User: The target is a PqqD family protein from Ancylobacter: MELDCVLRVSPLASFQPLGDSAVVLRIDSGQLYSANATAQALLSAMDGERTLADIASLLMDDFHVDRDVLERDLLALSRQLLDDGIVDQVPSAS

The starting nanobody is: QVQLQESGGGLVQAGGSLRLSCAASGRSFSDYDMGWFRQAPGKEREFVAAINWNGGSTNYADSVKGRFTISRDNAKNTVYLQMNSLKPEDTAVYYCAAIALFNSNFENAYWGQGTQVTVSS

Backbone model:
Amino acid sequence: MELDCVLRVSPLASFQPLGDSAVVLRIDSGQLYSANATAQALLSAMDGERTLADIASLLMDDFHVDRDVLERDLLALSRQLLDDGIVDQVPSAS
Amino acid sequence: QVQLQESGGGLVQAGGSLRLSCAASGRSFSDYDMGWFRQAPGKEREFVAAINWNGGSTNYADSVKGRFTISRDNAKNTVYLQMNSLKPEDTAVYYCAAIALFNSNFENAYWGQGTQVTVSS
């Protein structure tokens, strides 16, 4: 998982914002997840075109942390979302 | 952790109303956002409505906006779904869910056992 990756919310997942948090459902399994403010912001910023680096730049104004901290947290969260099937990796164009 | 029990389902004619209740047992009900989901035969489970831990924010599926209202009573550890203007396509098993508010970015939720709602034409 690297900062140049592009992710999107899986068509097999439903993402529903709720205030500063979100509800995420795996449609195929029925597993239900809570997403906190960071995860909600990440998922809302995933448009299938932005890299994780682009998303980090977008979110720097919203979160008062060092960029290194934000990038580390976004990478770890993105890996968890990918492993849980909530997001898919969009292949890079060659 | 929390245990959830839905009630209030049943058979109702189209245009009618039902109120579902979901009683929570366990600690710290106010630590959870709450939601209602439904699953019709042969279909996938879908989102219906959610309400945050203090009742300040709600969200609804487009198919139920204006007809359904989610509410919660933290003193009674209960979340409600008021369903008005019911349609045959609202027929489903309705599930209550508790969604934990931990410091982790992403957490599993708890499900109730479900209650059947059947809307006849």
């Amino acid at each position: 998982m690297e900062l140049d990756c592009v992710l999107r919310v899986s068509p097999l997942a439903s993402f529903q914002p709720l205030g500063d948090s979100a509800v995420v459902l795996r449609i195929d399994s029925g597993q239900l997840y809570s997403a906190n403010a960071t995860a909600q912001a990440l998922l809302s910023a995933m448009d299938g075109e932005r890299t994780l680096a682009d998303i980090a730049s977008l979110l720097m104004d919203d979160f008062h942390v060092d960029r290194d901290v934000l990038e580390r947290d976004l990478l770890a969260l993105s890996r968890q979302l990918l492993d849980d099937g909530i997001v898919d990796q969009v292949p890079s164009a060659s | 952790q929390v245990q959830l029990q839905e009630s209030g389902g049943g058979l109702v004619q189209a245009g009618g109303s039902l109120r579902l209740s979901c009683a929570a047992s366990g600690r710290s009900f106010s630590d959870y956002d709450m939601g209602w989901f439904r699953q019709a035969p042969g279909k996938e489970r879908e989102f219906v409505a959610a309400i945050n831990w203090n009742g300040g924010s709600t969200n609804y599926a487009d198919s139920v906006k204006g007809r359904f209202t989610i509410s919660r009573d933290n003193a009674k550890n209960t979340v409600y779904l008021q369903m008005n203007s019911l349609k045959p396509e609202d027929t489903a098993v309705y599930y209550c869910a508790a969604i934990a508010l931990f410091n982790s970015n992403f957490e599993n939720a708890y499900w109730g056992q479900g209650t059947q709602v059947t809307v006849s034409s």

Advisor: All structures and outcomes here are computed predictions, and real binding may differ.

User: Numbering each chain sequentially, would p.Ala50Met, p.Phe106Tyr and p.Glu107Val together make a stronger or weaker binder?

Advisor: Weaker, by prediction. Originally, Ala50 in CDR2 rests on target Leu18, while in CDR3 Phe106 meets target Tyr33 and Asp84, and Glu107 only grazes the surface. The mutant cannot be placed reliably on the target, so no single edit can be blamed.

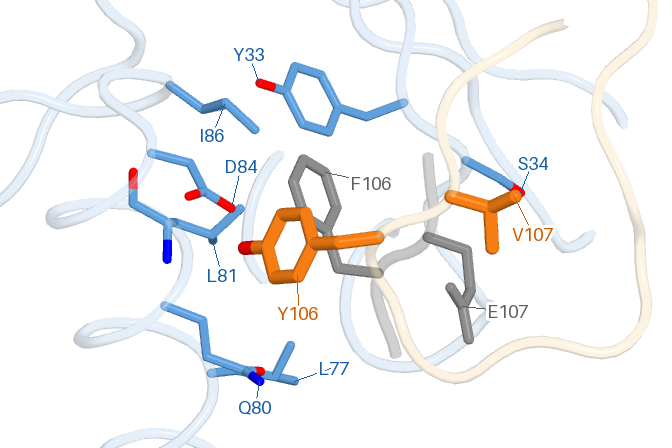
The edits p.Phe106Tyr and p.Glu107Val, with old side chains gray, new ones orange, and target residues including Tyr33, Ser34 and Asp84 blue. Dashes in these pictures mark polar contacts in a single prediction; the text counts only contacts that most of the models share.

User: In short, what is the expected effect of p.Asn105Val?

Advisor: Essentially no effect on binding is expected. Binder Asn105 has no stable partner, whereas valine reaches target Leu77 on a helix, and binder Phe102 picks up target Asn36. These additions bring no clear benefit, and the starting design stays.

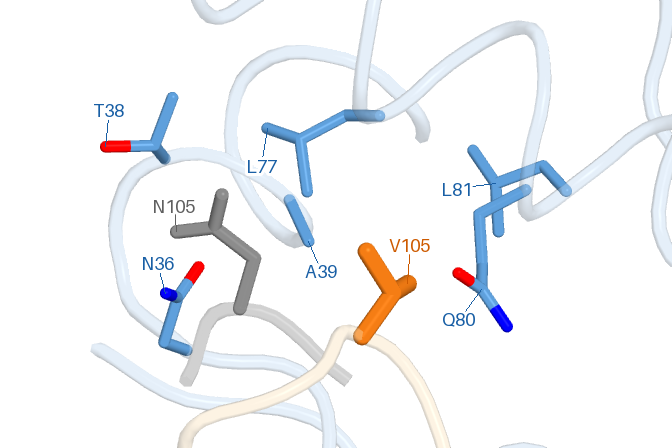
The edit p.Asn105Val, with target Asn36, Leu77 and Leu81.

User: Is a mutant with p.Ile99Leu, p.Ala100Ser and p.Phe106Tyr an improvement or a regression?

Advisor: Neither; it is predicted to perform on par and is not kept. Leucine preserves isoleucine's contacts with target Val23, Leu32 and Ser34. Binder Tyr106 fits more extensively against the helix, hydrogen bonding to target Asp84 and the Gln80 backbone, but binder position 100 loses its backbone hydrogen bond to target Ser34. Gains and losses may cancel.

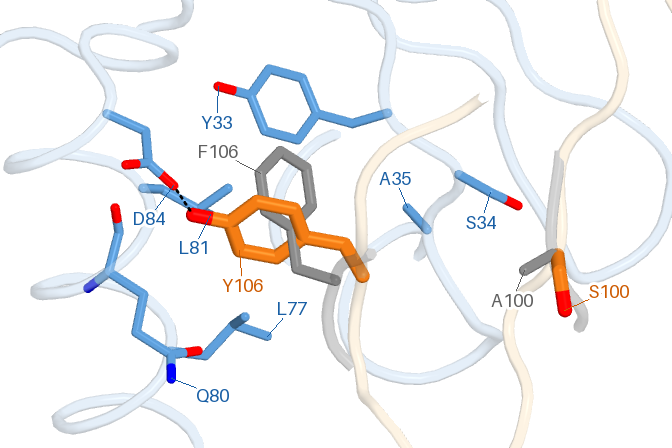
The edits p.Phe106Tyr and p.Ala100Ser, with target Ser34, Gln80 and Asp84.

User: If we introduce p.Ile99Thr and p.Glu107Gly, should the binder improve?

Advisor: No, expect no meaningful change. The smaller threonine loses target Val23, and binder Phe106 leaves target Asp84. In exchange, the glycine forms a backbone hydrogen bond with target Ser34, and binder Leu101 reaches target Ala35 and Asn36. Neither edit is retained.

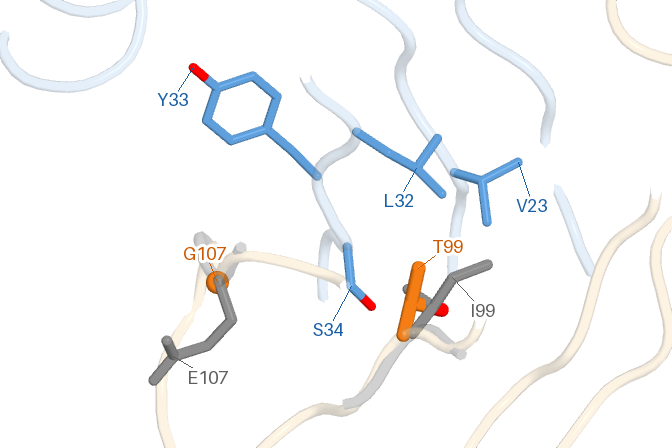
The edits p.Ile99Thr and p.Glu107Gly, with target Val23, Leu32 and Ser34.

User: Assume p.Glu107Asp is introduced. Is binding predicted to drop?

Advisor: No, it is predicted to stay level. Glutamate only skims target Leu32, Tyr33 and Ser34, and the shorter aspartate makes no lasting contact, so there is probably little to lose. The starting nanobody remains the best design so far.

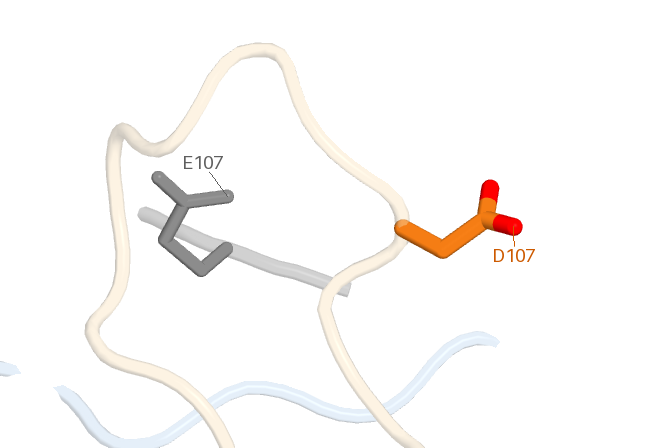
The edit p.Glu107Asp, with the old binder overlaid on the new pose.

User: Do p.Asp33Asn and p.Asn105Tyr make this a weaker binder?

Advisor: Not weaker; it is predicted to be stronger, and both edits carry forward. In CDR1, Asn33 keeps aspartate's contact with target Leu18 and hydrogen bond to target Ser21. Binder Tyr105 now lies against target Asn36, Thr38, Asp73 and Leu77, hydrogen bonding to Asp73 and, backbone to backbone, to Asn36. Binder Phe106 loses target Asp84. A ring tipped with a hydroxyl plausibly suits this partly polar surface, though neither edit is tested alone.

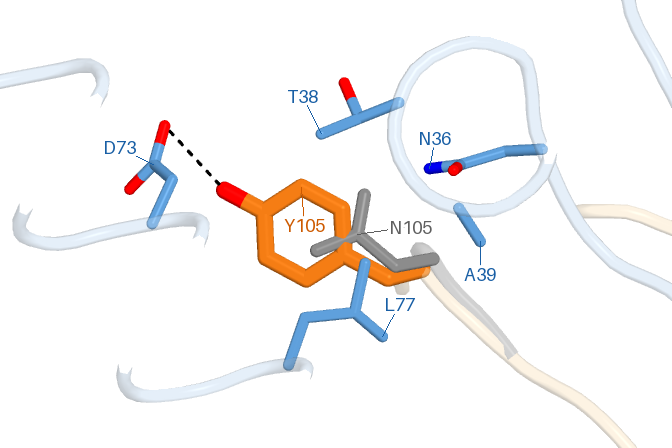
The edit p.Asn105Tyr, with target Asn36, Asp73 and Leu77.

User: With p.Asn33Phe and p.Asn108Ser, would you call the result stronger or weaker?

Advisor: Weaker than the best design so far, as modelled. Phenylalanine cannot offer the side-chain hydrogen bonding that binder Asn33 can to target Ser21, while binder Asn108 only brushes target Gln31, Leu32 and Tyr33. The mutant has no dependable pose, so the cause stays uncertain.

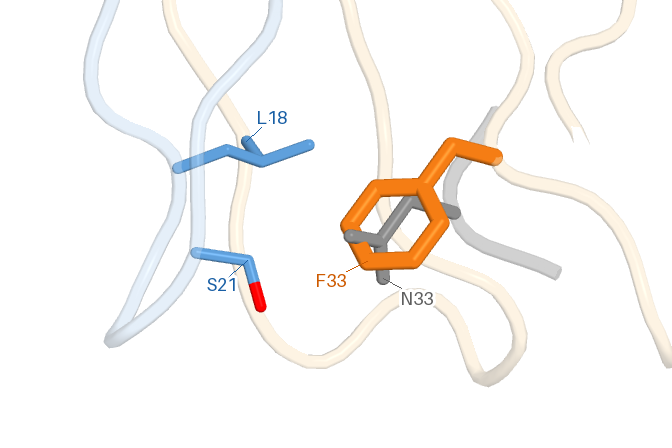
The edit p.Asn33Phe, with target Leu18 and Ser21.

User: What is the expected effect of p.Glu107Gln with p.Ala109Asn?

Advisor: They are expected to diminish binding. In the best design so far, binder Glu107 and Ala109 pair their backbones with target Ser34 and Leu32 respectively. A larger, polar asparagine may fit poorly where alanine touches that leucine, but no trustworthy pose emerges to confirm this.

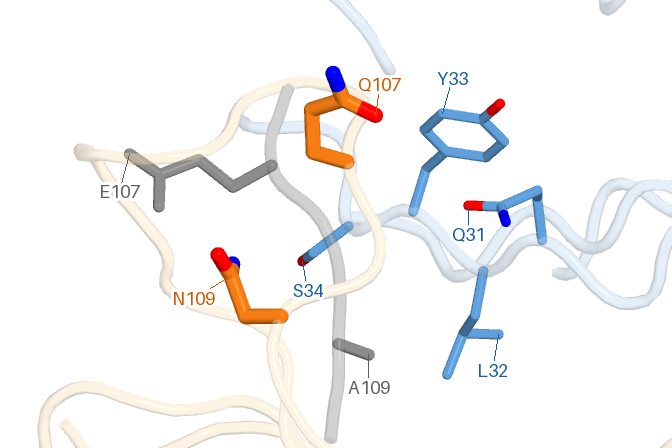
The edits p.Glu107Gln and p.Ala109Asn, with target Gln31 through Ser34.

User: Are p.Glu107Arg, p.Asn108Ser and p.Ala109Gly together an improvement or a regression?

Advisor: A predicted improvement, and all three are kept. Binder Arg107 lies along target Gln31 and Tyr33, where its long side chain may suit the aromatic ring. The backbone pairing shifts by one residue: target Leu32 now bonds to binder Ser108 instead of position 109, and target Ser34 to binder Phe106 instead of position 107. Backbone bonds to target Asn36 and a contact with target Ala35 disappear. The new alignment may fit the strand better, but the credit belongs to the set.

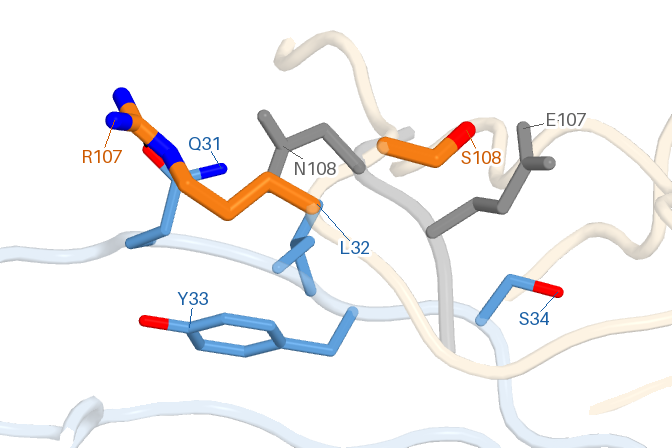
The edits p.Glu107Arg and p.Asn108Ser, with target Gln31, Leu32 and Tyr33.

User: Should we expect p.Ala100Ser alone to improve the binder?

Advisor: No, expect a decline. The backbone of binder Ala100 hydrogen bonds to target Ser34, which the new serine hardly reaches. The added hydroxyl may be awkward in this loop arrangement, although the earlier mutant containing this edit comes out level.

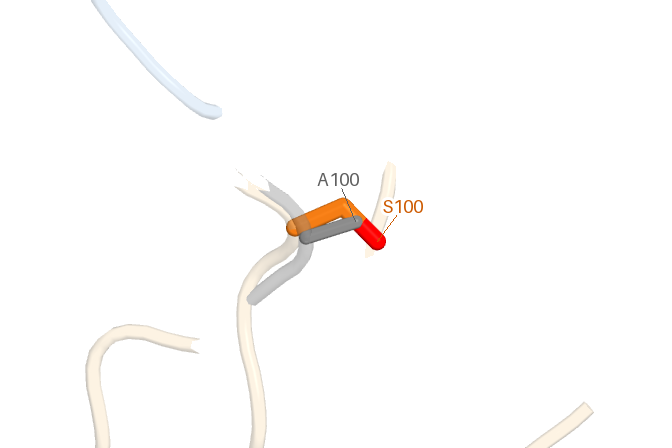
The edit p.Ala100Ser, with no target residue near enough to draw.

User: Assume p.Phe106Gln is introduced. Does predicted binding drop?

Advisor: No, it is predicted to rise greatly, making this the best design so far. Glutamine keeps the backbone bond with target Ser34. Around it, binder Phe102 gains a backbone hydrogen bond to that serine, while binder Ser108 settles against it and pairs with the backbone of target Tyr33. Framework Phe37 loses target Leu32. Since glutamine adds no contact itself, replacing the bulky ring probably lets the loop sit more snugly along the strand.

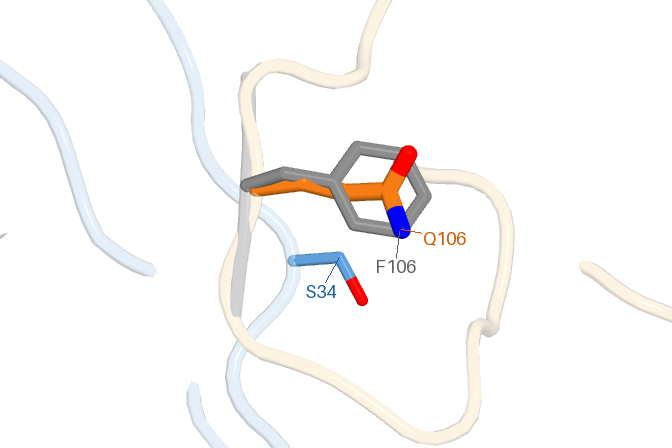
The edit p.Phe106Gln, with target Ser34.

User: Do p.Ser57Tyr, p.Phe102Leu and p.Tyr105Asp weaken the binder?

Advisor: Yes, it is predicted to be far weaker. In the best design so far, binder Tyr105 has moved onto target Tyr33, Leu77, Gln80, Leu81 and Asp84, hydrogen bonding to the last. Aspartate holds none of these and may be repelled by target Asp84. Binder Leu102 loses the bond to target Ser34, and the strand pairing of binder Gln106 and Ser108 comes undone. Binder Tyr57 adds target Gly19 to its Leu18 contact, but the individual effects cannot be separated.

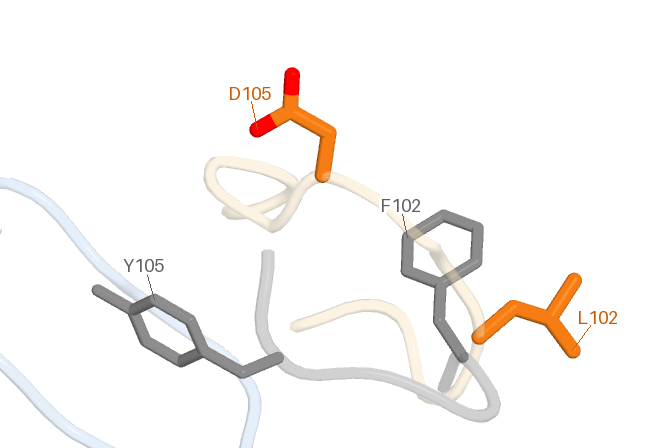
The edits p.Tyr105Asp and p.Phe102Leu, with the old binder overlaid on the new pose.

User: Would p.Asn59Ser, p.Tyr105Met and p.Gly109Phe give a stronger or weaker binder?

Advisor: Much weaker, by prediction. Binder Ser59 still bonds to the backbone of target Pro17, and binder Phe109 gains contact with target Gln31 and Leu32. Methionine stays near target Tyr33 and Leu81 and makes new backbone bonds, but gives up target Leu77 and Asp84. Elsewhere, binder Asn33 and Ala100 lose their hydrogen bonds, and binder Phe37 trades target Val23 for Leu32. Together the edits seem to unsettle the wider interface.

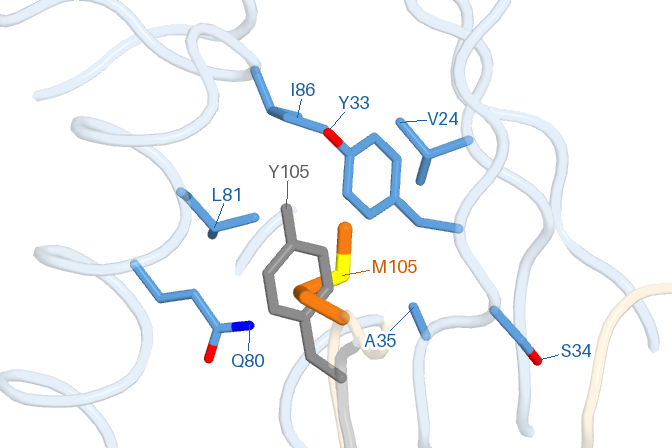
The edit p.Tyr105Met, with target Tyr33, Gln80 and Leu81.

User: Briefly, what should p.Tyr105Val and p.Ser108Trp do to binding?

Advisor: They are expected to diminish it sharply. No reliable pose is found, so any explanation is inference. Valine lacks the reach and hydroxyl that tyrosine uses at the target helix, and tryptophan may crowd the spot where binder Ser108 pairs with target Leu32 and Tyr33.

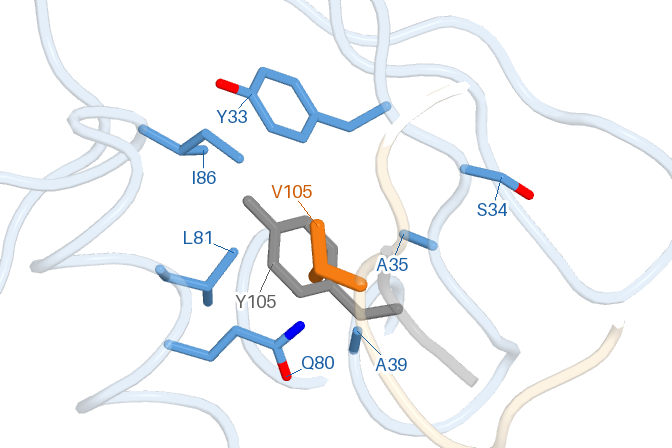
The edit p.Tyr105Val, with target Tyr33, Gln80 and Leu81.

User: Is p.Ala100Gly an improvement or a regression over the best design so far?

Advisor: Neither; predicted binding is on par, and alanine stays. Like serine here, glycine loses the backbone hydrogen bond to target Ser34. That loss alone therefore seems not to explain serine's decline, which may owe more to its size or polarity.

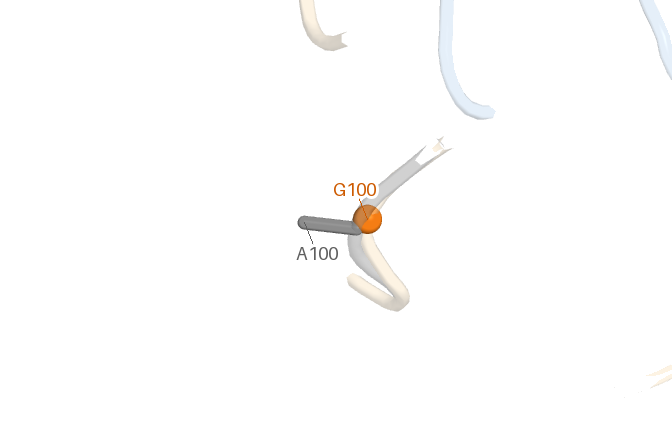
The edit p.Ala100Gly, with no target residue near enough to draw.

User: If we introduce p.Asn52Phe, should we expect improvement?

Advisor: No, expect a steep decline. Asn52 in CDR2 sits against target Leu18. Phenylalanine keeps that contact and adds target Gly19, but binder Ser57 loses its hold on the leucine. The ring may disrupt the close fit of the small residues gathered there.

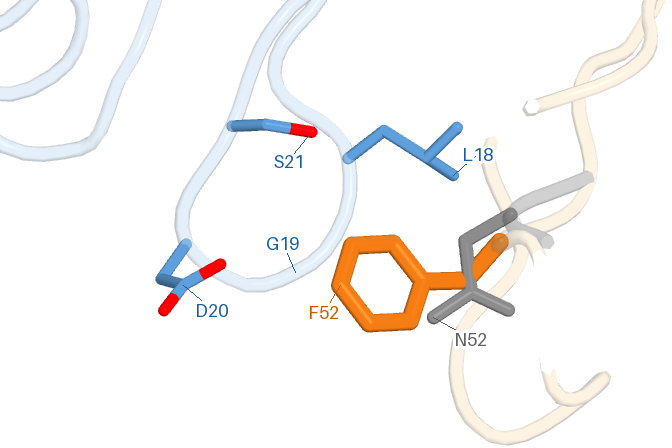
The edit p.Asn52Phe, with target Leu18, Gly19 and Ser21.

User: Does p.Asn52Leu make a weaker binder?

Advisor: Yes, it is predicted to be weaker, though the drop is smaller than with phenylalanine. Again the new side chain touches target Leu18 while binder Ser57 loses it. Both mutants suggest that compact, polar asparagine fits here better than a bulkier hydrophobic residue.

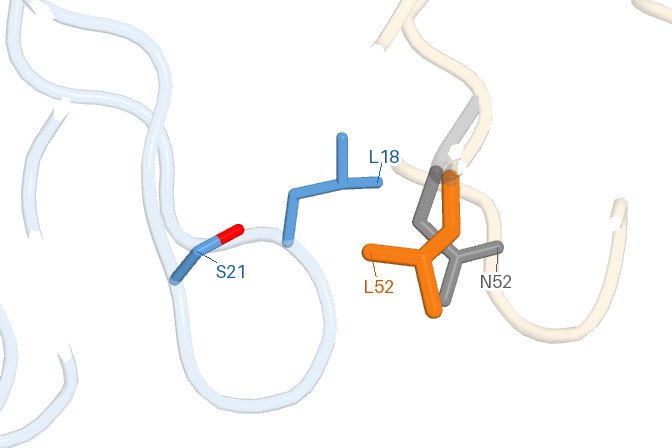
The edit p.Asn52Leu, with target Leu18 and Ser21.

User: Which design is best overall?

Advisor: The one carrying p.Asp33Asn, p.Asn105Tyr, p.Phe106Gln, p.Glu107Arg, p.Asn108Ser and p.Ala109Gly. It has a confidently modelled interface and is predicted to bind far better than the start: QVQLQESGGGLVQAGGSLRLSCAASGRSFSDYNMGWFRQAPGKEREFVAAINWNGGSTNYADSVKGRFTISRDNAKNTVYLQMNSLKPEDTAVYYCAAIALFNSYQRSGYWGQGTQVTVSS

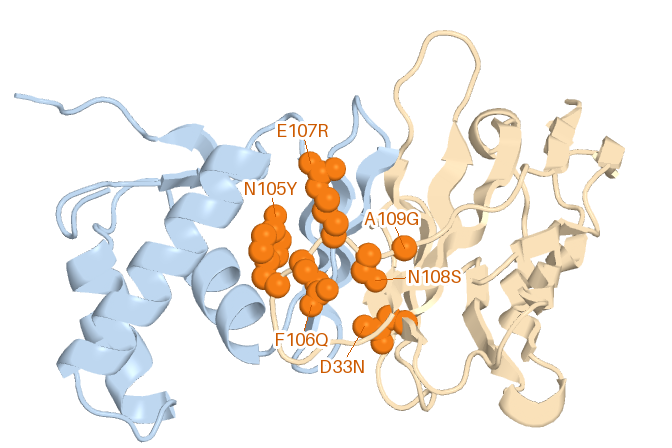
The whole final complex, with the target pale blue, the binder pale orange and side chains that differ from the start as orange spheres.

User: What does this target want from a binder?

Advisor: The predictions favor a CDR3 that pairs its backbone with the target strand from Leu32 to Ser34. That pairing comes from binder position 106, where glutamine does much better than phenylalanine, and a small serine at 108. Binder Arg107, lying on target Gln31 and Tyr33, and Gly109 are favored as a set with that serine. At binder position 105, the best design has tyrosine, whose ring covers target Tyr33, Leu77 and Leu81 and whose hydroxyl can bond to target Asp84.

Around target Leu18, the favored binder residues are compact: Asn33, Ala50, Asn52 and Ser57, with Asn33 also bonding to target Ser21. Binder Phe37, Ile99 and Trp111 cover the hydrophobic target residues Val23, Leu25 and Leu32, though no mutant tests the two framework positions.

The predictions argue against bulky hydrophobic residues at binder position 52 and serine at 100. Less certainly, because those edits come in groups, they disfavor replacing binder Tyr105 or adding bulk at 33, 50, 108 or 109. Extra contacts seem worth little when they cost the hydrogen bonds and close fit already in place.